# Fitting a minibinder to a Tubby C-terminal domain

The starting design is a 79-residue minibinder that lays two helices against a Tubby C-terminal domain-containing protein from Staphylococcaceae. Every structure and outcome here comes from computational prediction, with no binding measured.

Target: MYKYRVYNKYSTKISQIENEQKECIGYIRKFYKNVLERVVDYVGNANLINRFEVLNSNQEVVFRAKRGNPFRWKKYHVEYYYKDETFEFEMIQKDFLKVTNITEFSFNGKNYSMEQTFGAWAELIDKESGKTIAKWKIKFVSPFYGNLEVLDEEYEEYRLFLLGIFHAYFYGK

Starting binder: QTAESLIAFIIFIFKGYVLSRAEYEENRDNYISAVEDGASEEEIDNAEDLMIESYQNAELIKNELIKQLIYFKEFLKSQ

Predicted complex (target, then binder):
Amino acid sequence: MYKYRVYNKYSTKISQIENEQKECIGYIRKFYKNVLERVVDYVGNANLINRFEVLNSNQEVVFRAKRGNPFRWKKYHVEYYYKDETFEFEMIQKDFLKVTNITEFSFNGKNYSMEQTFGAWAELIDKESGKTIAKWKIKFVSPFYGNLEVLDEEYEEYRLFLLGIFHAYFYGK
Amino acid sequence: QTAESLIAFIIFIFKGYVLSRAEYEENRDNYISAVEDGASEEEIDNAEDLMIESYQNAELIKNELIKQLIYFKEFLKSQ
Repeated sequence: MYKYRVYNKYSTKISQIENEQKECIGYIRKFYKNVLERVVDYVGNANLINRFEVLNSNQEVVFRAKRGNPFRWKKYHVEYYYKDETFEFEMIQKDFLKVTNITEFSFNGKNYSMEQTFGAWAELIDKESGKTIAKWKIKFVSPFYGNLEVLDEEYEEYRLFLLGIFHAYFYGK
Repeated sequence: QTAESLIAFIIFIFKGYVLSRAEYEENRDNYISAVEDGASEEEIDNAEDLMIESYQNAELIKNELIKQLIYFKEFLKSQ
């Protein structure tokens, strides 16, 4: 189980990501390229600009996500840096009119579905096996905390990547 | 570059300042209420952090607005 504080929609304050022993394993934040992006986001009621990054315990960026065109279907551009490689993909909204918020993507040769029903844990599912790999939720009471649970031990080394995709897609707009 | 486009840009930034200032004022009021209501130390610290951050964000936008007003003044001198 990993836990981090979630600040308000305009905040660029860094959050420490903690394990069950309260050890810091990394960091997450929203950021803007410049002051003009901040202006645009205020005018757009935090619906127009979303950029997130996750850092390891050495404060090196390992993950970035950026909201696509805010006037089109929800999309996040993802970059993940792992062992001298850069993985890039997009998380695109699949089911706009259903009660379930769904995206699908391919990563490292496998296909995944990431889904949340209102009020439930969001889940990452291996599409071929049907196995739930991880789940994520924001606690409903202040102060707000994000919680990540990695269910498949083989994915524990990807915990910062998993936290990043859940946060960007389900907390981000 | 025209005077009309510069004025439109300045108005856009000013709108951003007004909205960021409103966020600060809301966060300030939330901080004050948390202290007066005897909220937990964690809740008060969080409210204070949000208040300070939103104040600083408004100041960044205000400084950008001032820069654009100075640029507009110099633009008018060059006409």

Binder helix 1 rests on a target helix carrying Leu36, Val39, Val40, Tyr42 and Val43. Helix 2 also touches it, and reaches polar target residues including Arg5, Ser11 and Lys13. Each design below modifies the current lead, initially this starting binder. Replaced residues always belong to the binder, and their partners to the target.

## The target helix and nearby loops

Q: Glu23 hydrogen-bonds to target Asn8 and Tyr42 and lies against Tyr10 and Tyr42, while Glu42 has no steady partner. With methionine in place of Glu23 and leucine in place of Glu42, does the binder retain less affinity?

A: Yes, far less is predicted, and no reliable pose emerges. Lost hydrogen bonds may contribute, but the replacements cannot be separated.

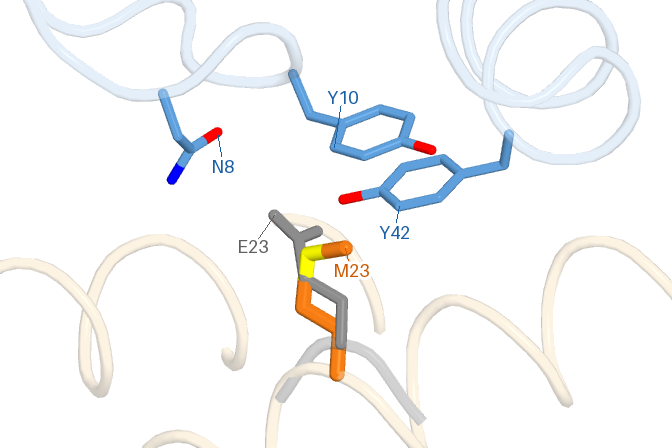
Methionine in place of Glu23 near target Asn8, Tyr10 and Tyr42, with the old side chain gray, the new one orange and the target blue. Throughout, dashed lines are the polar contacts of just the one model drawn; some don't hold up in repeat predictions, and the text doesn't count them.

Q: Phe9 rests on target Leu36, Leu60 grazes Val35 and Arg38, and Glu42 is free. How do tyrosine in place of Phe9, phenylalanine in place of Glu42 and threonine in place of Leu60 alter the interaction?

A: The predicted interaction is greatly diminished. Without a trustworthy pose, contacts cannot explain why.

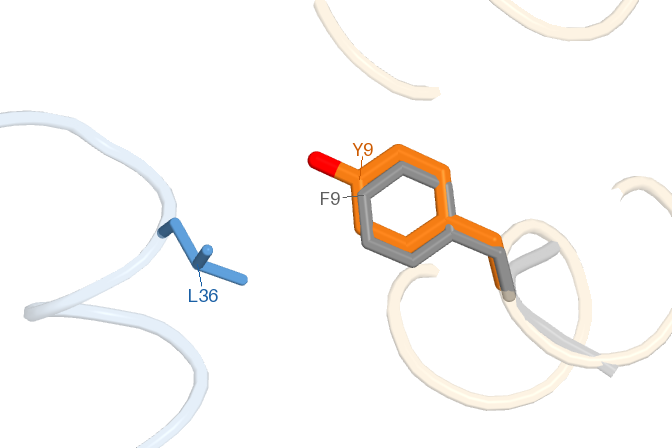
Tyrosine in place of Phe9, beside target Leu36.

Q: Asn46 hydrogen-bonds to target Arg5, and Glu53 to Ser11 and the backbone of Thr12 and Lys13. Do glutamine in place of Asn46 and aspartate in place of Glu53 make a weaker binder?

A: No, a stronger one in the model, and it becomes the current lead. Gln46 reaches target Pro143 and Phe144, hydrogen-bonding to the latter's backbone, while Asp53 keeps the Ser11 bond. Binder Glu43 gains Ser142 and Pro143, though binder Asp49 loses its Lys13 salt bridge. Engaging the Pro143 loop plausibly helps, but neither replacement is tested alone.

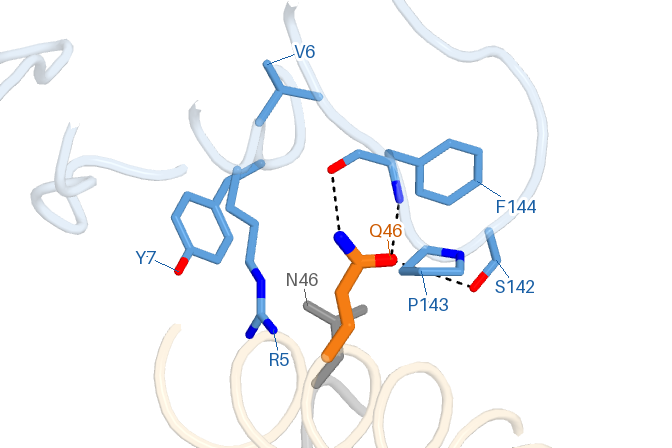
Glutamine in place of Asn46, near target Arg5, Pro143 and Phe144.

Q: Gly16 skims target Val39, Tyr42 and Val43, Leu19 touches Tyr42, and Gln46 holds the Pro143 loop. How does a design with alanine in place of both Gly16 and Leu19, and glutamate in place of Gln46, compare?

A: It falls far short in predicted affinity, with no dependable pose. Glutamate lacks glutamine's hydrogen-bond donor, though either alanine could also be responsible.

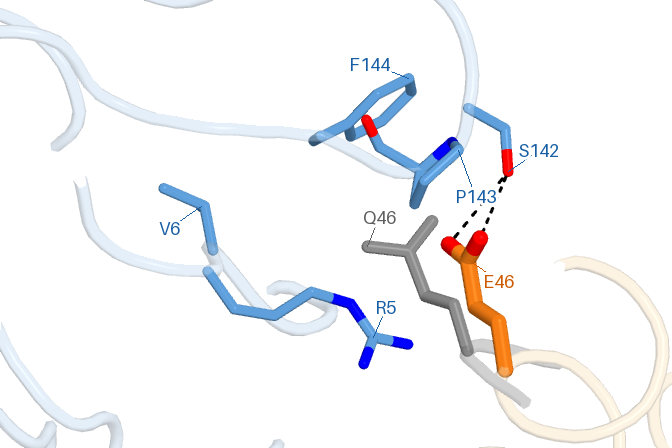
Glutamate in place of Gln46, near target Arg5, Pro143 and Phe144.

Q: Glu23 still bonds to target Asn8 and Tyr42. Would phenylalanine in place of Glu23, alone, be a step backward?

A: Yes, predicted binding worsens sharply and the placement becomes uncertain. In this particular setting, a ring apparently cannot make up for the lost hydrogen bonds.

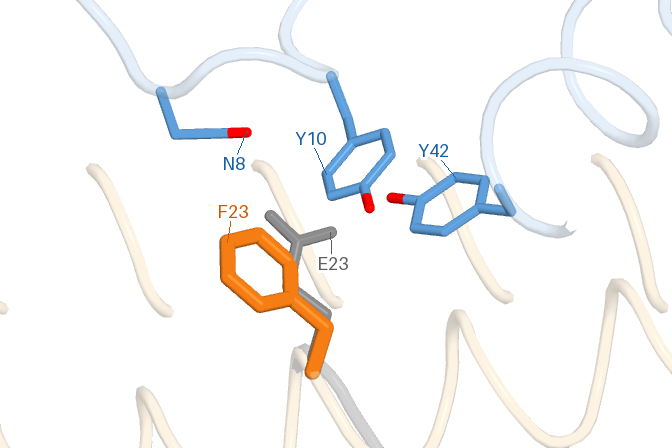
Phenylalanine in place of Glu23, near target Asn8, Tyr10 and Tyr42.

## Along binder helix 2

Q: Asp49 forms a salt bridge with target Arg5 and touches Lys13, and Asn57 lies against Arg38 and hydrogen-bonds to it. What do glutamate in place of Asp49 and tyrosine in place of Asn57 do?

A: They greatly loosen the modelled interaction, leaving no credible pose. Glutamate preserves the charge, so the bulky tyrosine is the likelier suspect.

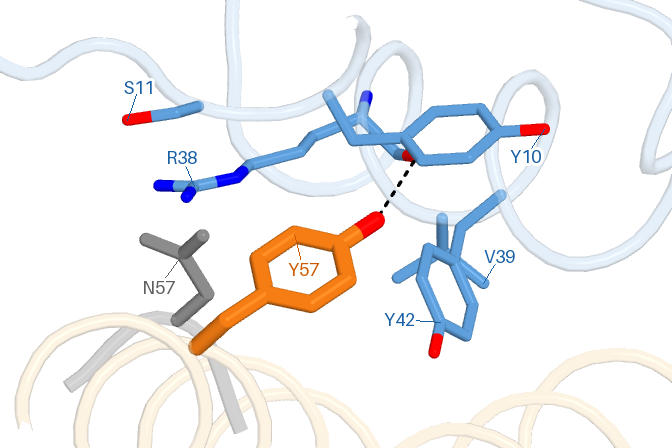
Tyrosine in place of Asn57, near target Arg38 and Tyr42.

Q: Ile13 contacts target Leu36, and Ile61 sits against Arg38, Val39 and Tyr42. With valine in place of Ile13 and threonine in place of Ile61, is less affinity retained?

A: Yes, much less is expected, and the binder finds no settled position. Both replacements remove nonpolar surface, which probably suits this greasy helix poorly.

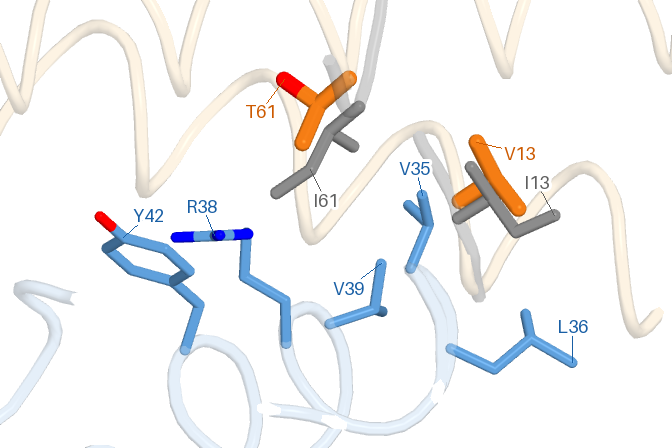
Threonine in place of Ile61 and valine in place of Ile13, overlaid on the earlier pose near target Leu36, Arg38, Val39 and Tyr42.

Q: Leu50 leans on target Tyr7. How does asparagine in place of Leu50 alter the interaction?

A: The predicted interaction is enhanced, making this the current lead. Asn50 hydrogen-bonds to target Arg5, as does the backbone of binder Gln46, and binder Asp49 shifts its packing from Lys13 to Arg5. A small amide seems to suit this polar edge better than leucine.

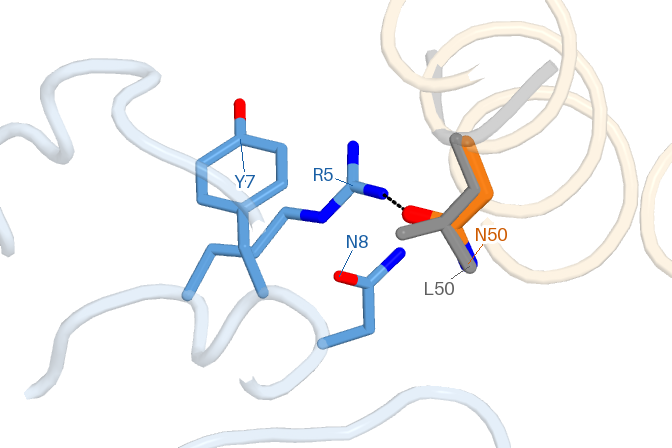
Asparagine in place of Leu50, near target Arg5, Tyr7 and Asn8.

## Target Tyr42 and its surroundings

Q: Glu23 again bridges target Asn8 and Tyr42. Does aspartate in place of Glu23 make a weaker binder?

A: No, predicted binding is essentially unchanged, and the current lead stays. Asp23 loses Asn8 but keeps the Tyr42 hydrogen bond and touches both tyrosines, suggesting that the Asn8 bond is dispensable here.

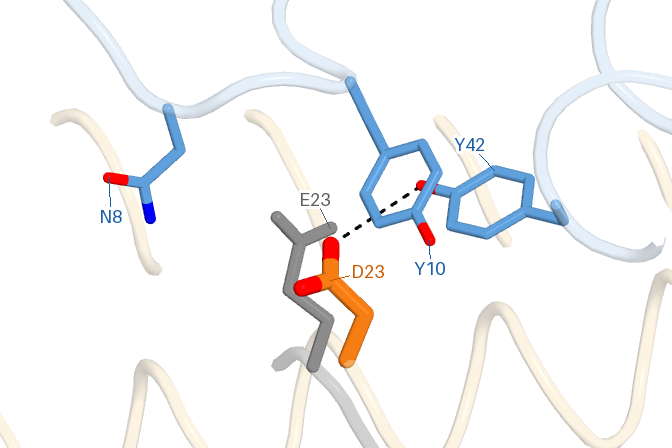
Aspartate in place of Glu23, near target Asn8, Tyr10 and Tyr42.

Q: Ser20 touches target Tyr42, Glu43 touches Ser142 and Pro143, and Glu64 touches Val35. How does a design with valine in place of Ser20, aspartate in place of Glu43 and phenylalanine in place of Glu64 compare?

A: Its computed affinity falls far short. Val20 and Phe64 keep the same partners, but Asp43 hardly reaches the loop, and binder Gln46 loses its bonds to Arg5 and Phe144. A slackened hold on that region may be the cause.

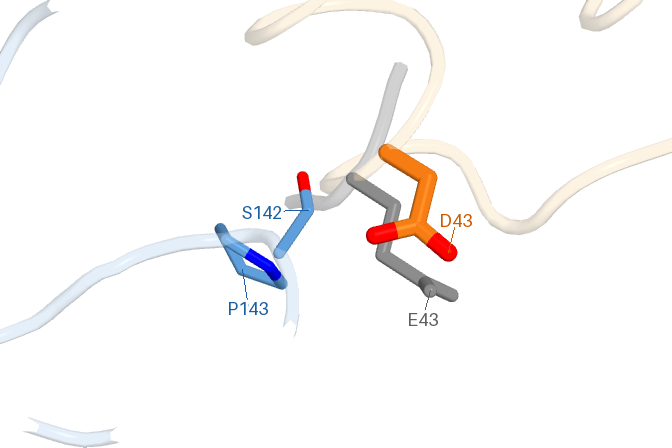
Aspartate in place of Glu43, beside target Ser142 and Pro143.

Q: Asn57 still hydrogen-bonds to target Arg38. Would tyrosine in place of Asn57, by itself, be a step backward?

A: Yes, a large one in the prediction, with no convincing pose. This replacement is enough to do the damage, perhaps through crowding or loss of the Arg38 bond.

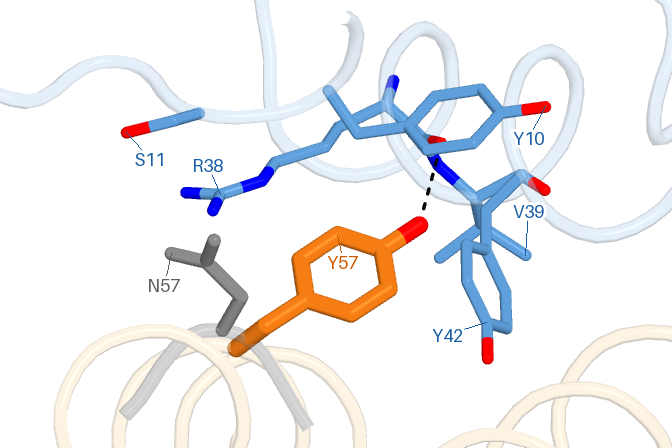
Tyrosine in place of Asn57, near target Tyr10, Arg38 and Tyr42.

Q: Ile13 now only brushes target Val39. What does phenylalanine in place of Ile13 do?

A: Nothing notable: the predicted interaction holds, and the replacement is not kept. The ring covers target Val35, Leu36 and Val39, so extra contact need not bring a gain.

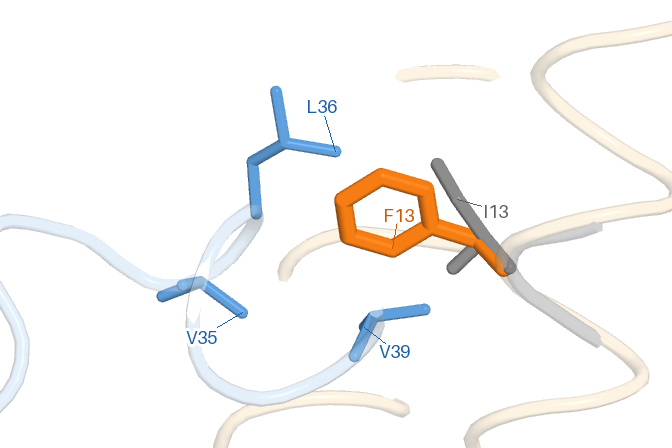
Phenylalanine in place of Ile13, near target Val35, Leu36 and Val39.

Q: Gly16 lies close to the target helix, Leu19 touches Tyr42 and Val43, and Glu43 meets the Pro143 loop. With methionine in place of Gly16, tyrosine in place of Leu19 and aspartate in place of Glu43, is less affinity retained?

A: Yes, far less is predicted, and the pose is unreliable. Added bulk may hold the helices apart, although Asp43 could share the blame.

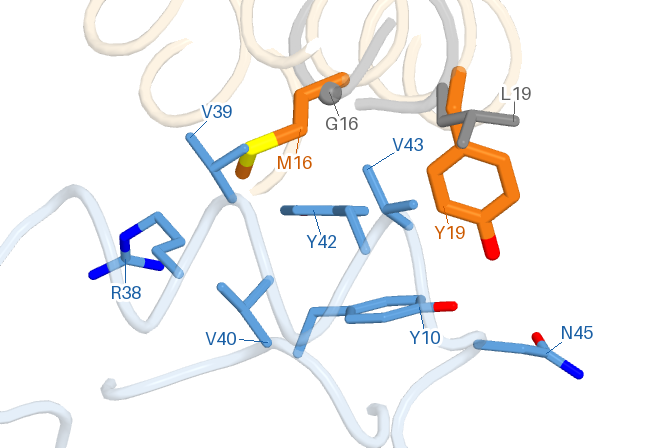
Methionine in place of Gly16 and tyrosine in place of Leu19, overlaid on the earlier pose near target Val39, Tyr42 and Val43.

Q: Ser20 and Glu23 both meet target Tyr42, and Glu43 meets Ser142 and Pro143. How do proline in place of Ser20 and aspartate in place of both Glu23 and Glu43 alter the interaction?

A: The modelled interaction is greatly diminished. Pro20 and Asp23 keep Tyr42, and Asp43 bonds to Ser142, but their contacts with Tyr10 and Pro143 disappear. Since Asp23 alone is tolerated, a helix-distorting proline or the shortened residue 43 seems more likely responsible.

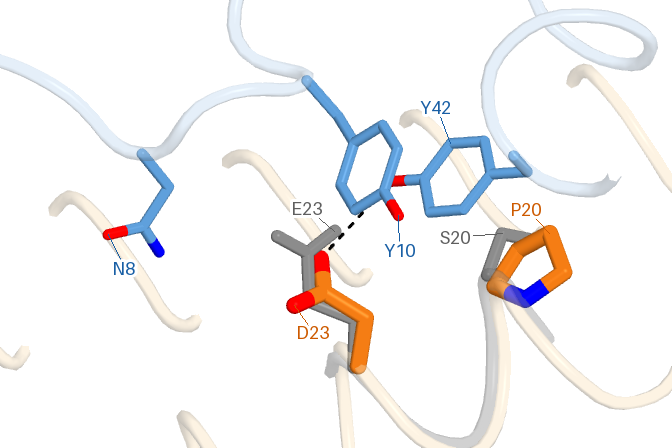
Aspartate in place of Glu23 and proline in place of Ser20, near target Asn8, Tyr10 and Tyr42.

## The Pro143 loop and the target's valines

Q: Glu23 bonds to target Asn8 and Tyr42, Glu42 now touches Pro143 and bonds to Tyr145, and Glu43 lies on Ser142 and Pro143. Do isoleucine in place of Glu23, leucine in place of Glu42 and asparagine in place of Glu43 make a weaker binder?

A: Yes, much weaker by prediction, with no clear pose. Removing hydrogen bonds from two separate regions may be too costly.

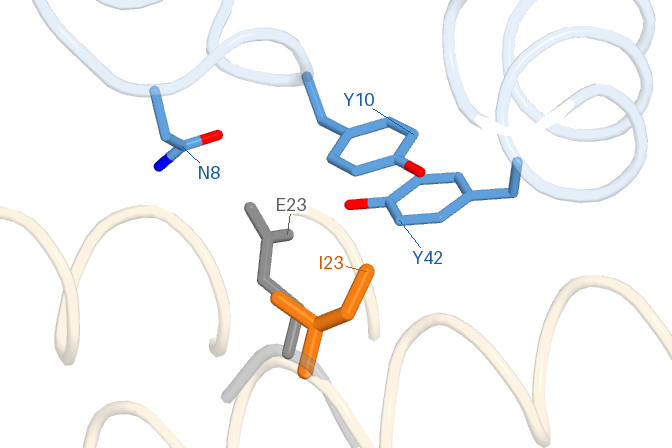
Isoleucine in place of Glu23, near target Asn8, Tyr10 and Tyr42.

Q: Glu42, Glu43 and Gln46 all touch target Pro143, with Glu42 bonding to Tyr145 and Gln46 to Arg5 and Phe144. How does a design with methionine in place of Glu42, lysine in place of Glu43 and histidine in place of Gln46 compare?

A: It falls short in predicted affinity. Met42 and Lys43 scarcely reach the loop. His46 keeps Arg5 and Pro143 and touches Tyr145, but the hydrogen bonds to Phe144 and Tyr145 are gone, which may explain the decline.

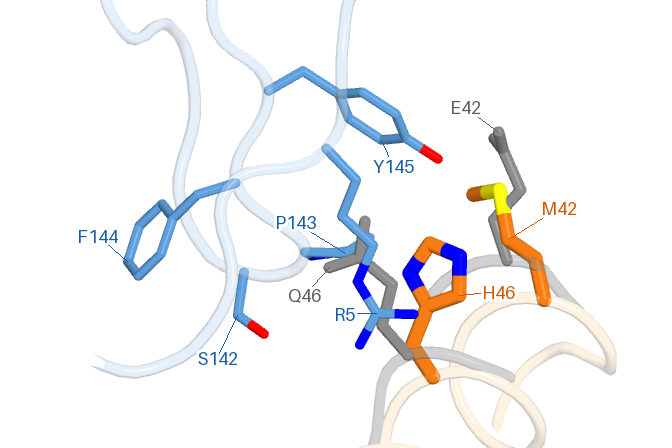
Histidine in place of Gln46 and methionine in place of Glu42, near target Arg5, Pro143, Phe144 and Tyr145.

Q: Phe9 touches target Leu36, Phe12 covers Val39, Val40 and Val43, and Glu23 bonds to Asn8 and Tyr42. Would leucine in place of both Phe9 and Phe12, with phenylalanine in place of Glu23, be a step backward?

A: No, a predicted step forward, and it becomes the current lead. Leu9 just grazes Leu36, Leu12 keeps Val39 and Val43, and Phe23 nestles against Asn8, Tyr10 and Tyr42. Binder Asn50 switches its bond from Arg5 to Asn8. Phe23 alone fares badly in an earlier design, so context evidently matters: the smaller leucines may let helix 1 settle, or Asn50, absent then, may replace the lost Asn8 bond.

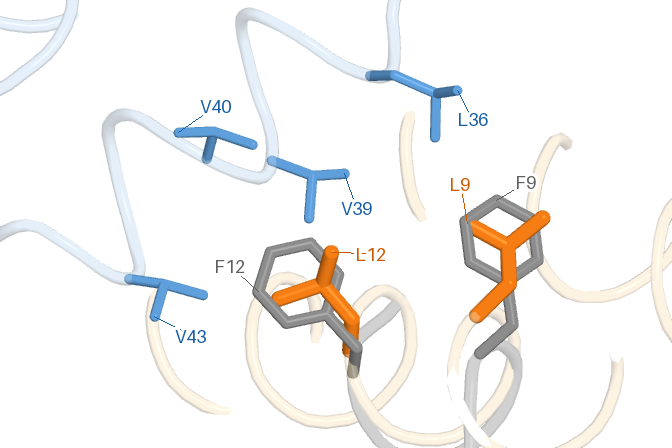
Leucine in place of Phe12 and Phe9, near target Leu36, Val39, Val40 and Val43.

Q: Leu19 touches target Tyr42 and Val43, and Ser20 touches Tyr42. What do methionine in place of Leu19 and asparagine in place of Ser20 do?

A: They greatly loosen the predicted interaction, and no firm pose remains. The fit around Tyr42 may leave little room for reshaping.

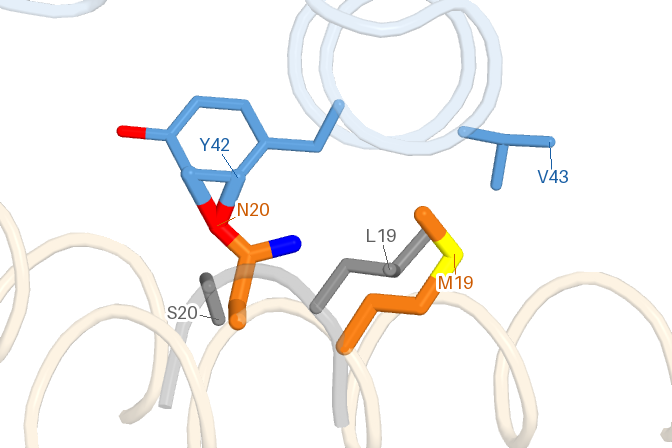
Methionine in place of Leu19 and asparagine in place of Ser20, near target Tyr42 and Val43.

## What this target wants

The best design carries Leu9, Leu12, Phe23, Gln46, Asn50 and Asp53. It is predicted to bind far better than the start, with a confidently modelled interface.

Final binder: QTAESLIALIILIFKGYVLSRAFYEENRDNYISAVEDGASEEEIDQAEDNMIDSYQNAELIKNELIKQLIYFKEFLKSQ

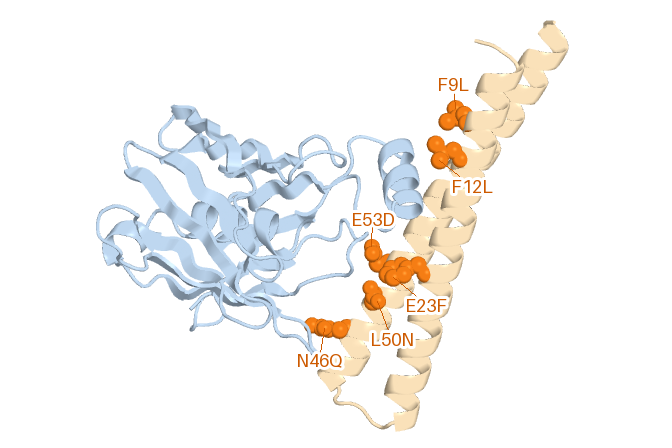
The final complex, with the target pale blue, the binder pale orange and side chains that differ from the start as orange spheres.

The predictions favor nonpolar side chains at binder positions 12, 13, 19 and 61, covering target Val39, Tyr42 and Val43, with small Gly16 and Ser20 alongside. Position 23 accepts an acid that bonds to Tyr42, or phenylalanine in the company of Leu9, Leu12 and Asn50.

Elsewhere they favor polar groups with suitable reach: binder Glu42, Glu43 and Gln46 at the target's Pro143 loop, Asp49 at Arg5, Asn50 at Asn8, Asp53 at Ser11 and Asn57 at Arg38.

The clearest things to avoid are tyrosine at 57 and phenylalanine at 23 without its supporting changes. Designs that alter positions 16, 19 or 20, shorten Glu43 or put threonine at 61 also fare poorly in the model, though those replacements are only seen in combination.